A loop phenylalanine, with acidic residues on one side and a leucine-rich helix on the other, is the landmark of this site on the target, an anti-sigma factor antagonist from Streptomycetaceae. The binder is a 79-residue minibinder that faces the site with its second and third helices.

Target sequence: MRTFHVGVTERPDRTVVTLTGELDSDTCPRVTRVTDTVSLTGRTLGLDLSGVSFMDSSGLNMLLVLRLRAEAENGALELYGMQEQGRRLLQLTGAGVLFSVRPALAV

Starting design: SEDEEDEEELEYLRGIMRSLKKSVEKLKKKLKNKEDKEILEKMFERLEESYKEAKKNPSKKEVVRNQIKLLKIIIKNLQ

Predicted starting complex, target first:
Amino acid sequence: MRTFHVGVTERPDRTVVTLTGELDSDTCPRVTRVTDTVSLTGRTLGLDLSGVSFMDSSGLNMLLVLRLRAEAENGALELYGMQEQGRRLLQLTGAGVLFSVRPALAV
Amino acid sequence: SEDEEDEEELEYLRGIMRSLKKSVEKLKKKLKNKEDKEILEKMFERLEESYKEAKKNPSKKEVVRNQIKLLKIIIKNLQ
């Protein structure tokens, strides 16, 4: 069984959701349950992906849905610390232009 | 019936997966980038796992279909 963790840190200008493990059909619902509680109105939702070693179509779909939600709520979605597998997946699908991908967050 | 439709679709998906496996193996032999080979390997492994889950829980067929769609895109763009 693969472990997965979702953490939340509130900052003055953003909510940071930190993910550790793999993003697939079994884990994405846990992330969605958390992000559904976060208001994006005029705020940035940051996803810290530095602990995410793999994502599949479920992970990509989750990111696309979050991007659409951020637009609808006049907020922003930023992705931090995406590992090579995730960056390559975005490149190979042409989806990279849809997201703000940034370096890993400082400790 | 619902059970027969599920079994028919699962058989259809299994056929596509066999074709994709051949494509993945062929492409891996041509690829020079280790990361791309590892991505293909892991994605196909997860597709097989999802297929096994869909046999137990037919609602998971959509996951298999979406993984197939994504893998096809990846294969196309690595060629």
């Amino acid at each position: 069984m693969r472990t997965f963790h979702v953490g939340v840190t509130e900052r003055p200008d953003r909510t940071v959701v930190t993910l550790t493990g793999e993003l697939d059909s079994d884990t994405c619902p846990r992330v969605t349950r958390v992000t559904d509680t976060v208001s994006l109105t005029g705020r940035t939702l940051g996803l810290d992906l530095s602990g995410v070693s793999f994502m599949d179509s479920s992970g990509l779909n989750m990111l696309l849905v979050l991007r659409l939600r951020a637009e609808a709520e006049n907020g922003a979605l930023e992705l931090y610390g995406m590992q090579e597998q995730g960056r390559r997946l975005l490149q190979l699908t042409g989806a990279g232009v849809l997201f703000s991908v940034r370096p890993a967050l400082a400790v | 019936s619902e059970d027969e439709e599920d079994e028919e679709e699962l058989e259809y998906l299994r056929g596509i997966m066999r074709s994709l496996k051949k494509s993945v193996e062929k492409l891996k032999k041509k690829l020079k980038n280790k990361e791309d080979k590892e991505i293909l390997e892991k994605m196909f492994e997860r597709l097989e796992e999802s297929y096994k889950e869909a046999k137990k829980n037919p609602s998971k067929k959509e996951v298999v279909r979406n993984q197939i769609k994504l893998l096809k895109i990846i294969i196309k763009n690595l060629q």

Every structure and binding outcome here is a computer prediction, not a measurement. Each candidate carries edits to the binder and is compared with the current lead, initially the starting design.

## Candidate 1

The edit is arginine 46 to glutamine, in helix 2. Arg46 forms salt bridges with target Glu22 and Asp24 and lies against target Phe54 and the like-charged Arg2. The candidate is predicted to bind far more weakly, and no reliable pose emerges. A neutral amide probably cannot replace a positive charge beside this acidic loop.

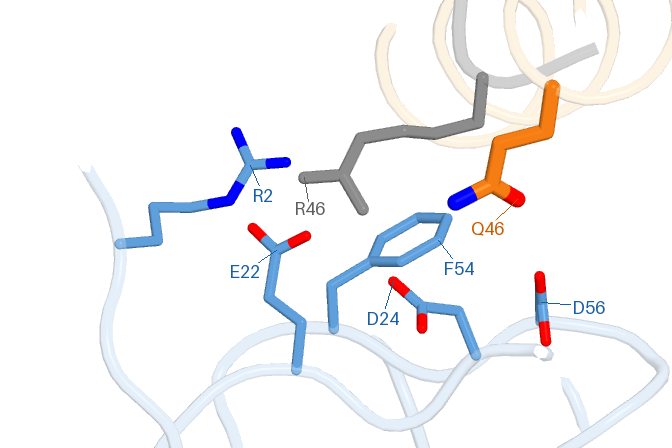
Arginine 46 to glutamine, with the old side chain gray, the new one orange, and target Arg2, Glu22, Asp24, Phe54 and Asp56 blue. Throughout, dashed lines are the polar contacts of just the one model drawn; the text follows the consensus of the predictions, so the two can differ.

## Candidate 2

This candidate changes aspartate 36 to serine in helix 2 and asparagine 66 to aspartate in helix 3. Asp36 pairs with target Arg88, while Asn66 only grazes target Ser57. The result is a large predicted loss, with the binder's placement uncertain. Either the missing salt bridge or the added negative charge could be responsible.

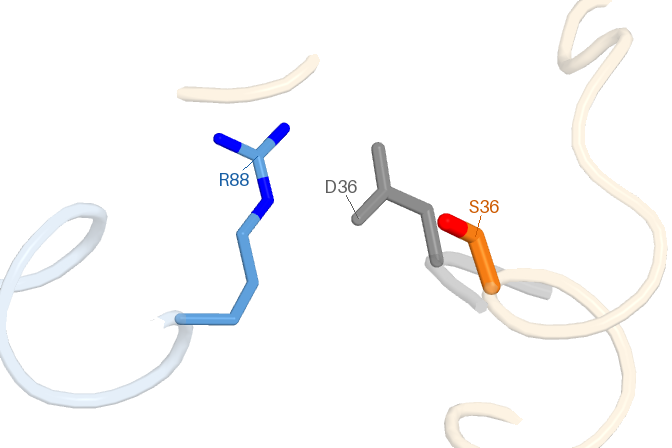
Aspartate 36 to serine, overlaid on the earlier pose beside target Arg88.

## Candidate 3

Arginine 46 to histidine comes with leucine 70 to isoleucine. Arg46 reaches the target's acidic loop, and Leu70, in helix 3, rests on target Asp56, Ser57 and Leu89. The pair is predicted to weaken binding greatly. His46 touches target Phe54 and hydrogen-bonds to Asp56 but forms no salt bridges, and Ile70 retains only target Ser57. Both changes plausibly contribute.

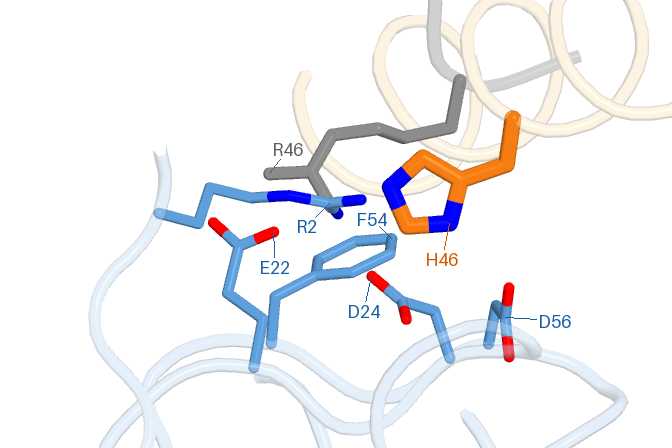
Arginine 46 to histidine, near target Glu22, Asp24, Phe54 and Asp56.

## Candidate 4

The edits are glutamate 35 to glycine in helix 2 and leucine 78 to phenylalanine in helix 3. Glu35 touches target Glu84, and Leu78 touches target Leu92. Predicted binding is much weaker, with no dependable pose. Glycine may loosen the helix, or the aromatic ring may fit poorly.

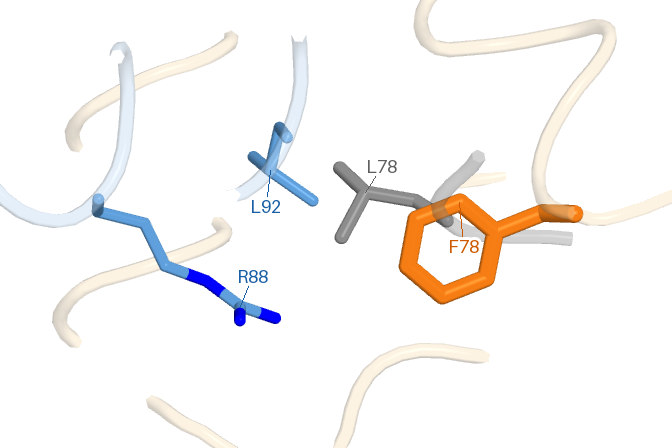
Leucine 78 to phenylalanine, overlaid on the earlier pose near target Arg88 and Leu92.

## Candidate 5

Here lysine 60 to phenylalanine accompanies isoleucine 74 to valine. Lys60, in a loop, forms a salt bridge with target Asp26, and Ile74, in helix 3, sits against target Leu89 and Leu92. A large predicted loss follows, and the complex is poorly defined. Removing the charge and shortening a side chain that meets the leucines are both possible causes.

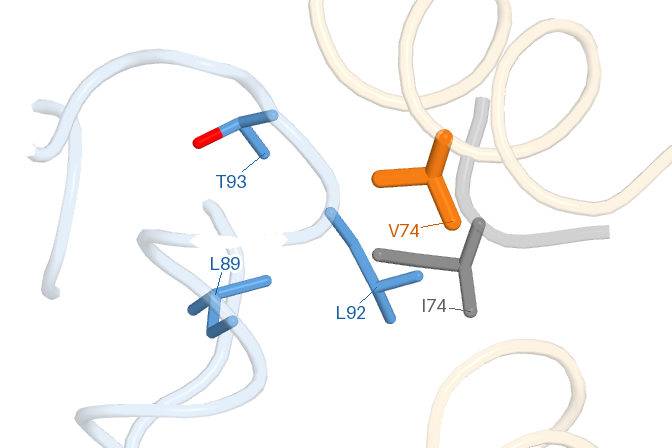
Isoleucine 74 to valine, with target Leu89, Leu92 and Thr93.

## Candidate 6

Both edits lie in helix 3: glutamine 67 to isoleucine and isoleucine 74 to leucine. Gln67 hydrogen-bonds to target Asp56, and Ile74 meets target Leu89 and Leu92. The candidate is predicted to bind far more weakly and cannot be placed reliably. Isoleucine has no side-chain group for hydrogen bonding, and leucine branches differently, so polarity or shape may be at fault.

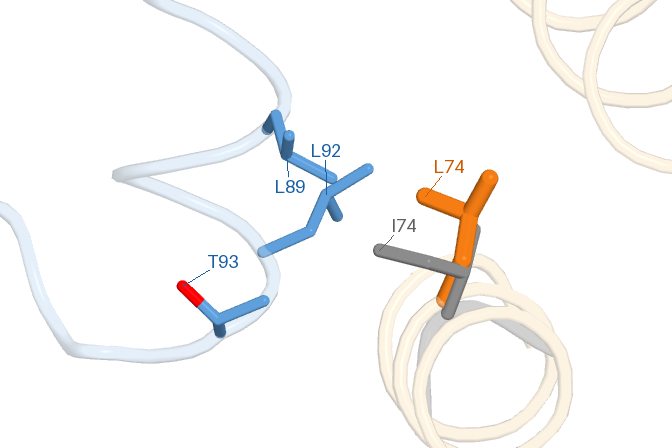
Isoleucine 74 to leucine, overlaid on the earlier pose by target Leu89, Leu92 and Thr93.

## Candidate 7

The edit is lysine 37 to glutamate, at a helix 2 position with no lasting target contact. It is predicted to strengthen binding, and this candidate becomes the current lead. Glu37 makes no steady contact either, so the contacts do not explain the gain. A longer-range electrostatic effect is possible.

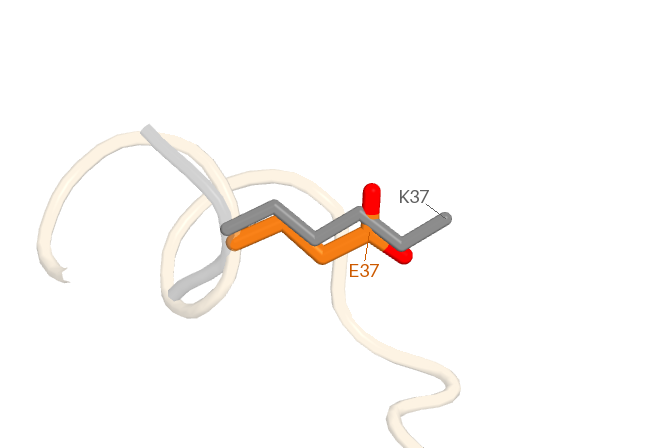
Lysine 37 to glutamate, with no target residue near enough to draw.

## Candidate 8

This candidate changes leucine 78 to asparagine, where the end of helix 3 leans on target Leu92. The predicted loss is large. Asn78 hydrogen-bonds to the backbone of target Leu92, but binder Gln67 and Leu70 lose their contacts with target Asp56, and binder Lys60 loses its salt bridge. In this setting, the polar replacement seems to reseat the helix unfavorably.

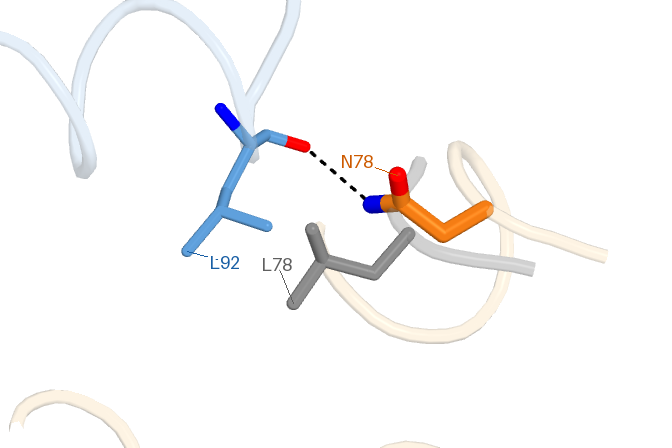
Leucine 78 to asparagine beside target Leu92, with the old binder overlaid on the new pose.

## Candidate 9

The edit is lysine 42 to arginine, in helix 2. Lys42 pairs with target Glu22 and lies against target Phe54. The edit is predicted to weaken binding sharply. Arg42 keeps those partners, but the pose moves, and binder Arg46, Lys60 and Leu70 part from target Phe54, Asp26 and Asp56, respectively. The broader guanidinium group may need more room than this position offers.

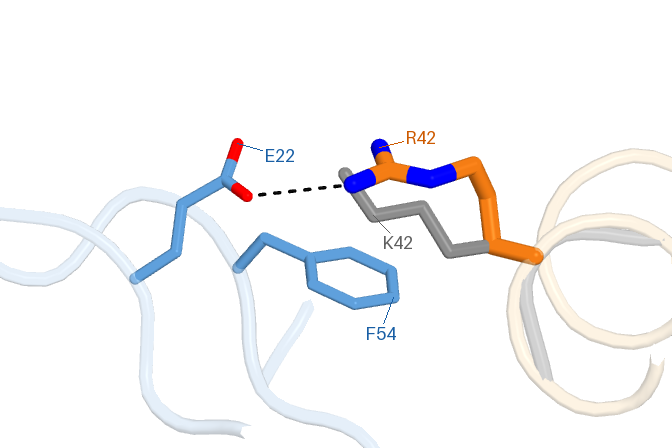
Lysine 42 to arginine near target Glu22 and Phe54, with the old binder overlaid on the new pose.

## Candidate 10

Aspartate 36 to serine is combined with glutamate 53 to glycine, both in helix 2. Asp36 pairs with target Arg88, while Glu53 sits near the like-charged target Asp26. Binding is predicted to be much weaker, with no trustworthy pose. Any relief from repulsion is perhaps outweighed by the lost salt bridge or a more flexible helix.

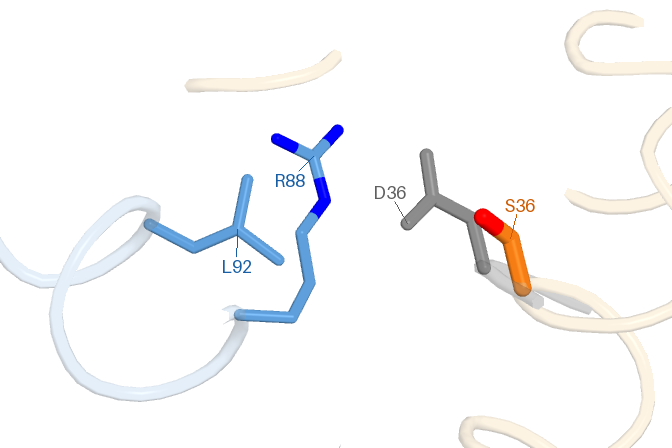
Aspartate 36 to serine, superimposed on the earlier pose with target Arg88.

## Candidate 11

The edits are aspartate 36 to leucine and glutamine 67 to methionine. The old side chains make polar contacts with target Arg88 and Asp56, respectively. The outcome is a large predicted loss, and the binding arrangement is unresolved. Neither hydrophobic replacement can reproduce those interactions, which is a likely cause, though their shares cannot be separated.

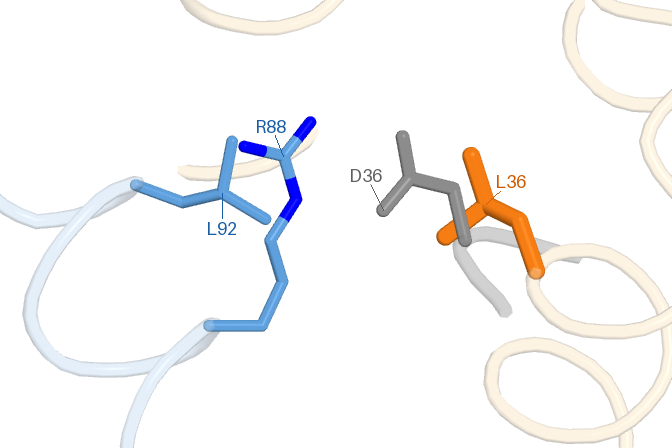
Aspartate 36 to leucine, overlaid on the earlier pose near target Arg88 and Leu92.

## Candidate 12

Leucine 70 to isoleucine now appears alone. Leu70 contacts target Asp56, Ser57 and Leu89. The candidate is predicted to bind far more weakly. Ile70 touches target Ser57 and Leu60, and neither it nor binder Ile74 reaches target Leu89. Branching closer to the backbone probably spoils the fit, even at the same size and similar hydrophobicity.

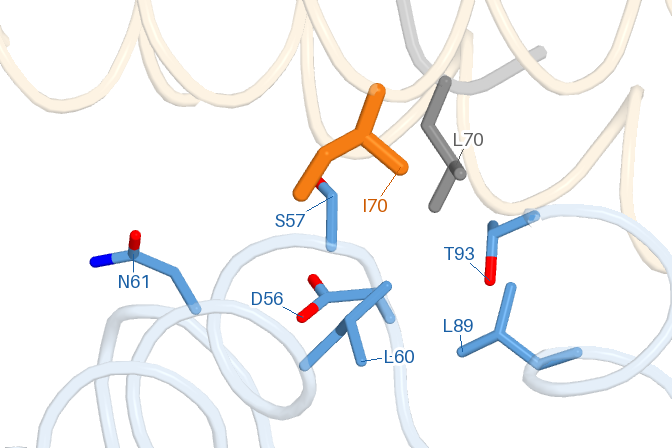
Leucine 70 to isoleucine, among target Asp56, Ser57, Leu60 and Leu89.

## Candidate 13

This candidate joins lysine 42 to tyrosine with asparagine 77 to serine. Lys42 meets target Glu22 and Phe54, and Asn77, in helix 3, hydrogen-bonds to the backbone of target Leu92. Together the edits are predicted to weaken binding greatly, leaving no credible pose. Tyrosine may crowd the target's phenylalanine, or serine may be too short to reach the backbone.

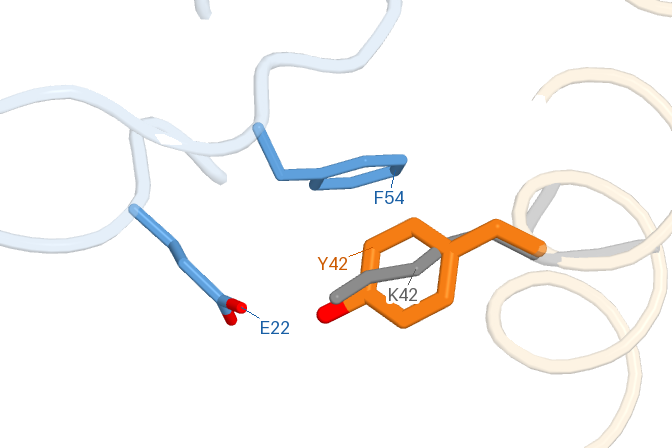
Lysine 42 to tyrosine, overlaid on the earlier pose by target Glu22 and Phe54.

## Candidate 14

The edits are methionine 43 to glutamine in helix 2 and valine 63 to alanine in helix 3. Met43 only brushes target Phe54, and Val63 rests on target Ser25. This candidate is predicted to bind more tightly and becomes the current lead.

Gln43 lies against target Phe54 and Asp56 and hydrogen-bonds to the backbone of target Met55. Ala63 just reaches target Ser57, while binder Gln67 moves its hydrogen bonding from target Asp56 to Ser57. Binder Lys60 loses its salt bridge. An amide may suit the loop's available backbone, and alanine may let helix 3 settle, but neither edit is tested alone.

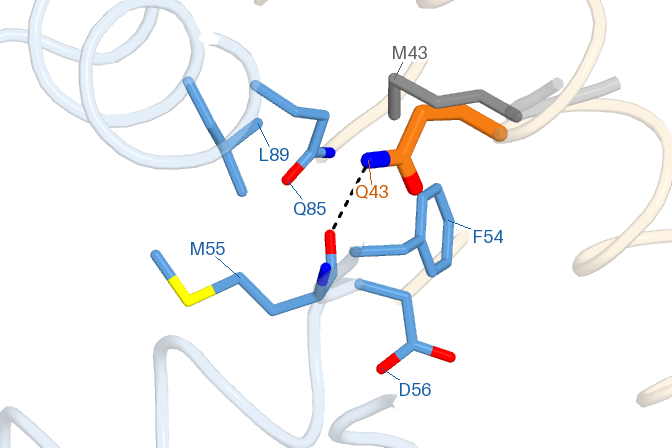
Methionine 43 to glutamine, with target Phe54, Met55 and Asp56.

## Candidate 15

Glutamine 43 to tyrosine is paired with glutamine 67 to tyrosine. Gln43 hydrogen-bonds to the backbone of target Met55, and Gln67 to target Ser57. The predicted loss is large, and the binder finds no well-defined position. The rings are probably too bulky to reproduce the amides' close fit along this loop, although one edit could account for the result.

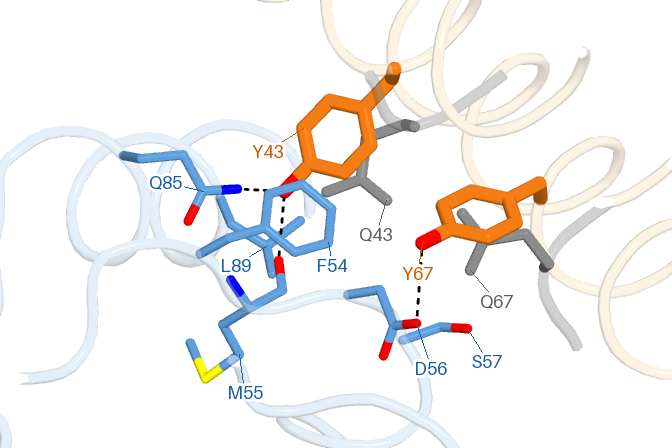
Glutamine 43 to tyrosine and glutamine 67 to tyrosine, around target Phe54, Met55, Asp56 and Ser57.

## Candidate 16

The edits are asparagine 77 to arginine and leucine 78 to asparagine. Asn77 hydrogen-bonds to the backbone of target Leu92, and Leu78 leans on that same residue. The result is a predicted gain, and both edits enter the current lead.

Arg77 lies along target Thr93 and Gly94, and Asn78 takes over the backbone hydrogen bond. Binder Asp36 and Ile39 gain contact with target Leu92, while binder Lys42 gives up its salt bridge. Asn78 alone brings a large predicted loss in candidate 8, so its value appears to depend on its surroundings, whether Arg77 or the intervening edits at 43 and 63.

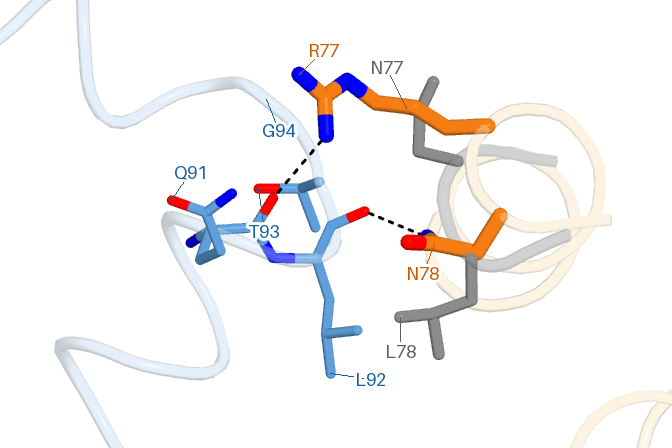
Asparagine 77 to arginine and leucine 78 to asparagine near target Leu92, Thr93 and Gly94, with the old binder overlaid on the new pose.

## Candidate 17

The edit is aspartate 36 to glutamate. Asp36 forms a salt bridge with target Arg88 and touches target Leu92. The candidate is predicted to bind more weakly, so the current lead stays. Glu36 still touches the leucine but loses the salt bridge, which suggests that the extra methylene puts the charge out of position.

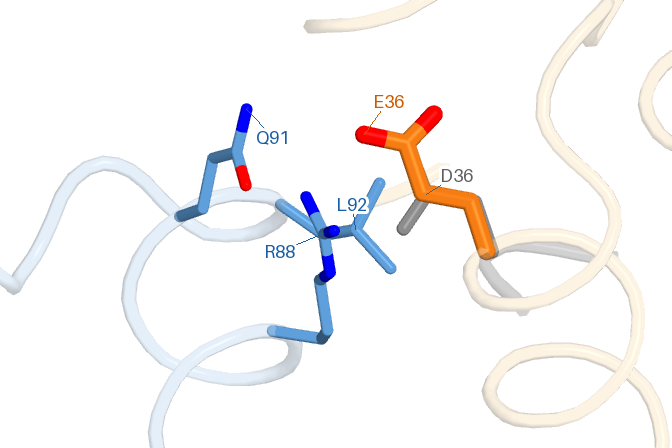
Aspartate 36 to glutamate, with target Arg88, Gln91 and Leu92.

## What the predictions favor

The best design is candidate 16, predicted to bind far more tightly than the start, with a confidently modelled interface. It carries lysine 37 to glutamate, methionine 43 to glutamine, valine 63 to alanine, asparagine 77 to arginine and leucine 78 to asparagine.

Final design: SEDEEDEEELEYLRGIMRSLKKSVEKLKKKLKNKEDEEILEKQFERLEESYKEAKKNPSKKEAVRNQIKLLKIIIKRNQ

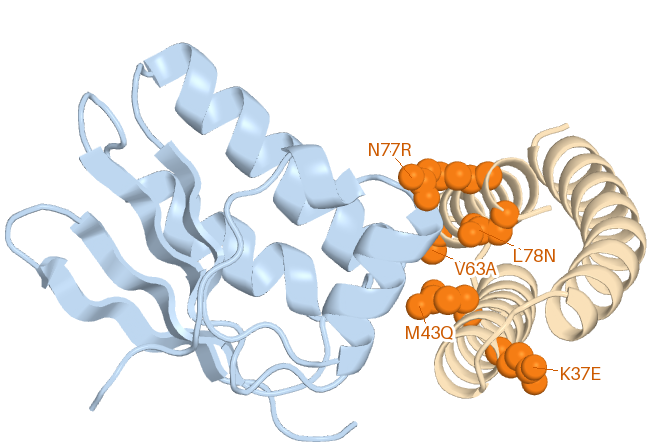
The final complex, with the target pale blue, the binder pale orange, and side chains that differ from the start as orange spheres.

Around target Phe54, the predictions favor long, polar binder side chains: lysine at 42, glutamine at 43 to reach the loop backbone, and arginine at 46 to pair with target Glu22, Asp24 and Asp56. Binder Gln67 continues the hydrogen bonding at target Ser57.

Along the target helix bearing Leu89, Leu92 and Thr93, the favored design presents aliphatic side chains: Ile39, Leu70, Ile73 and Ile74. A short acid at binder position 36 meets target Arg88, and binder Arg77 and Asn78, taken together, engage the end of that helix.

The clearest things to avoid are removing the charge at binder position 46, lengthening the acid at 36, and the seemingly conservative swaps to arginine at 42 or isoleucine at 70. Asparagine at 78 is disfavored without the accompanying edits. New aromatic residues and helix glycines also come with large predicted losses, though always in paired edits, so the case against them is less direct.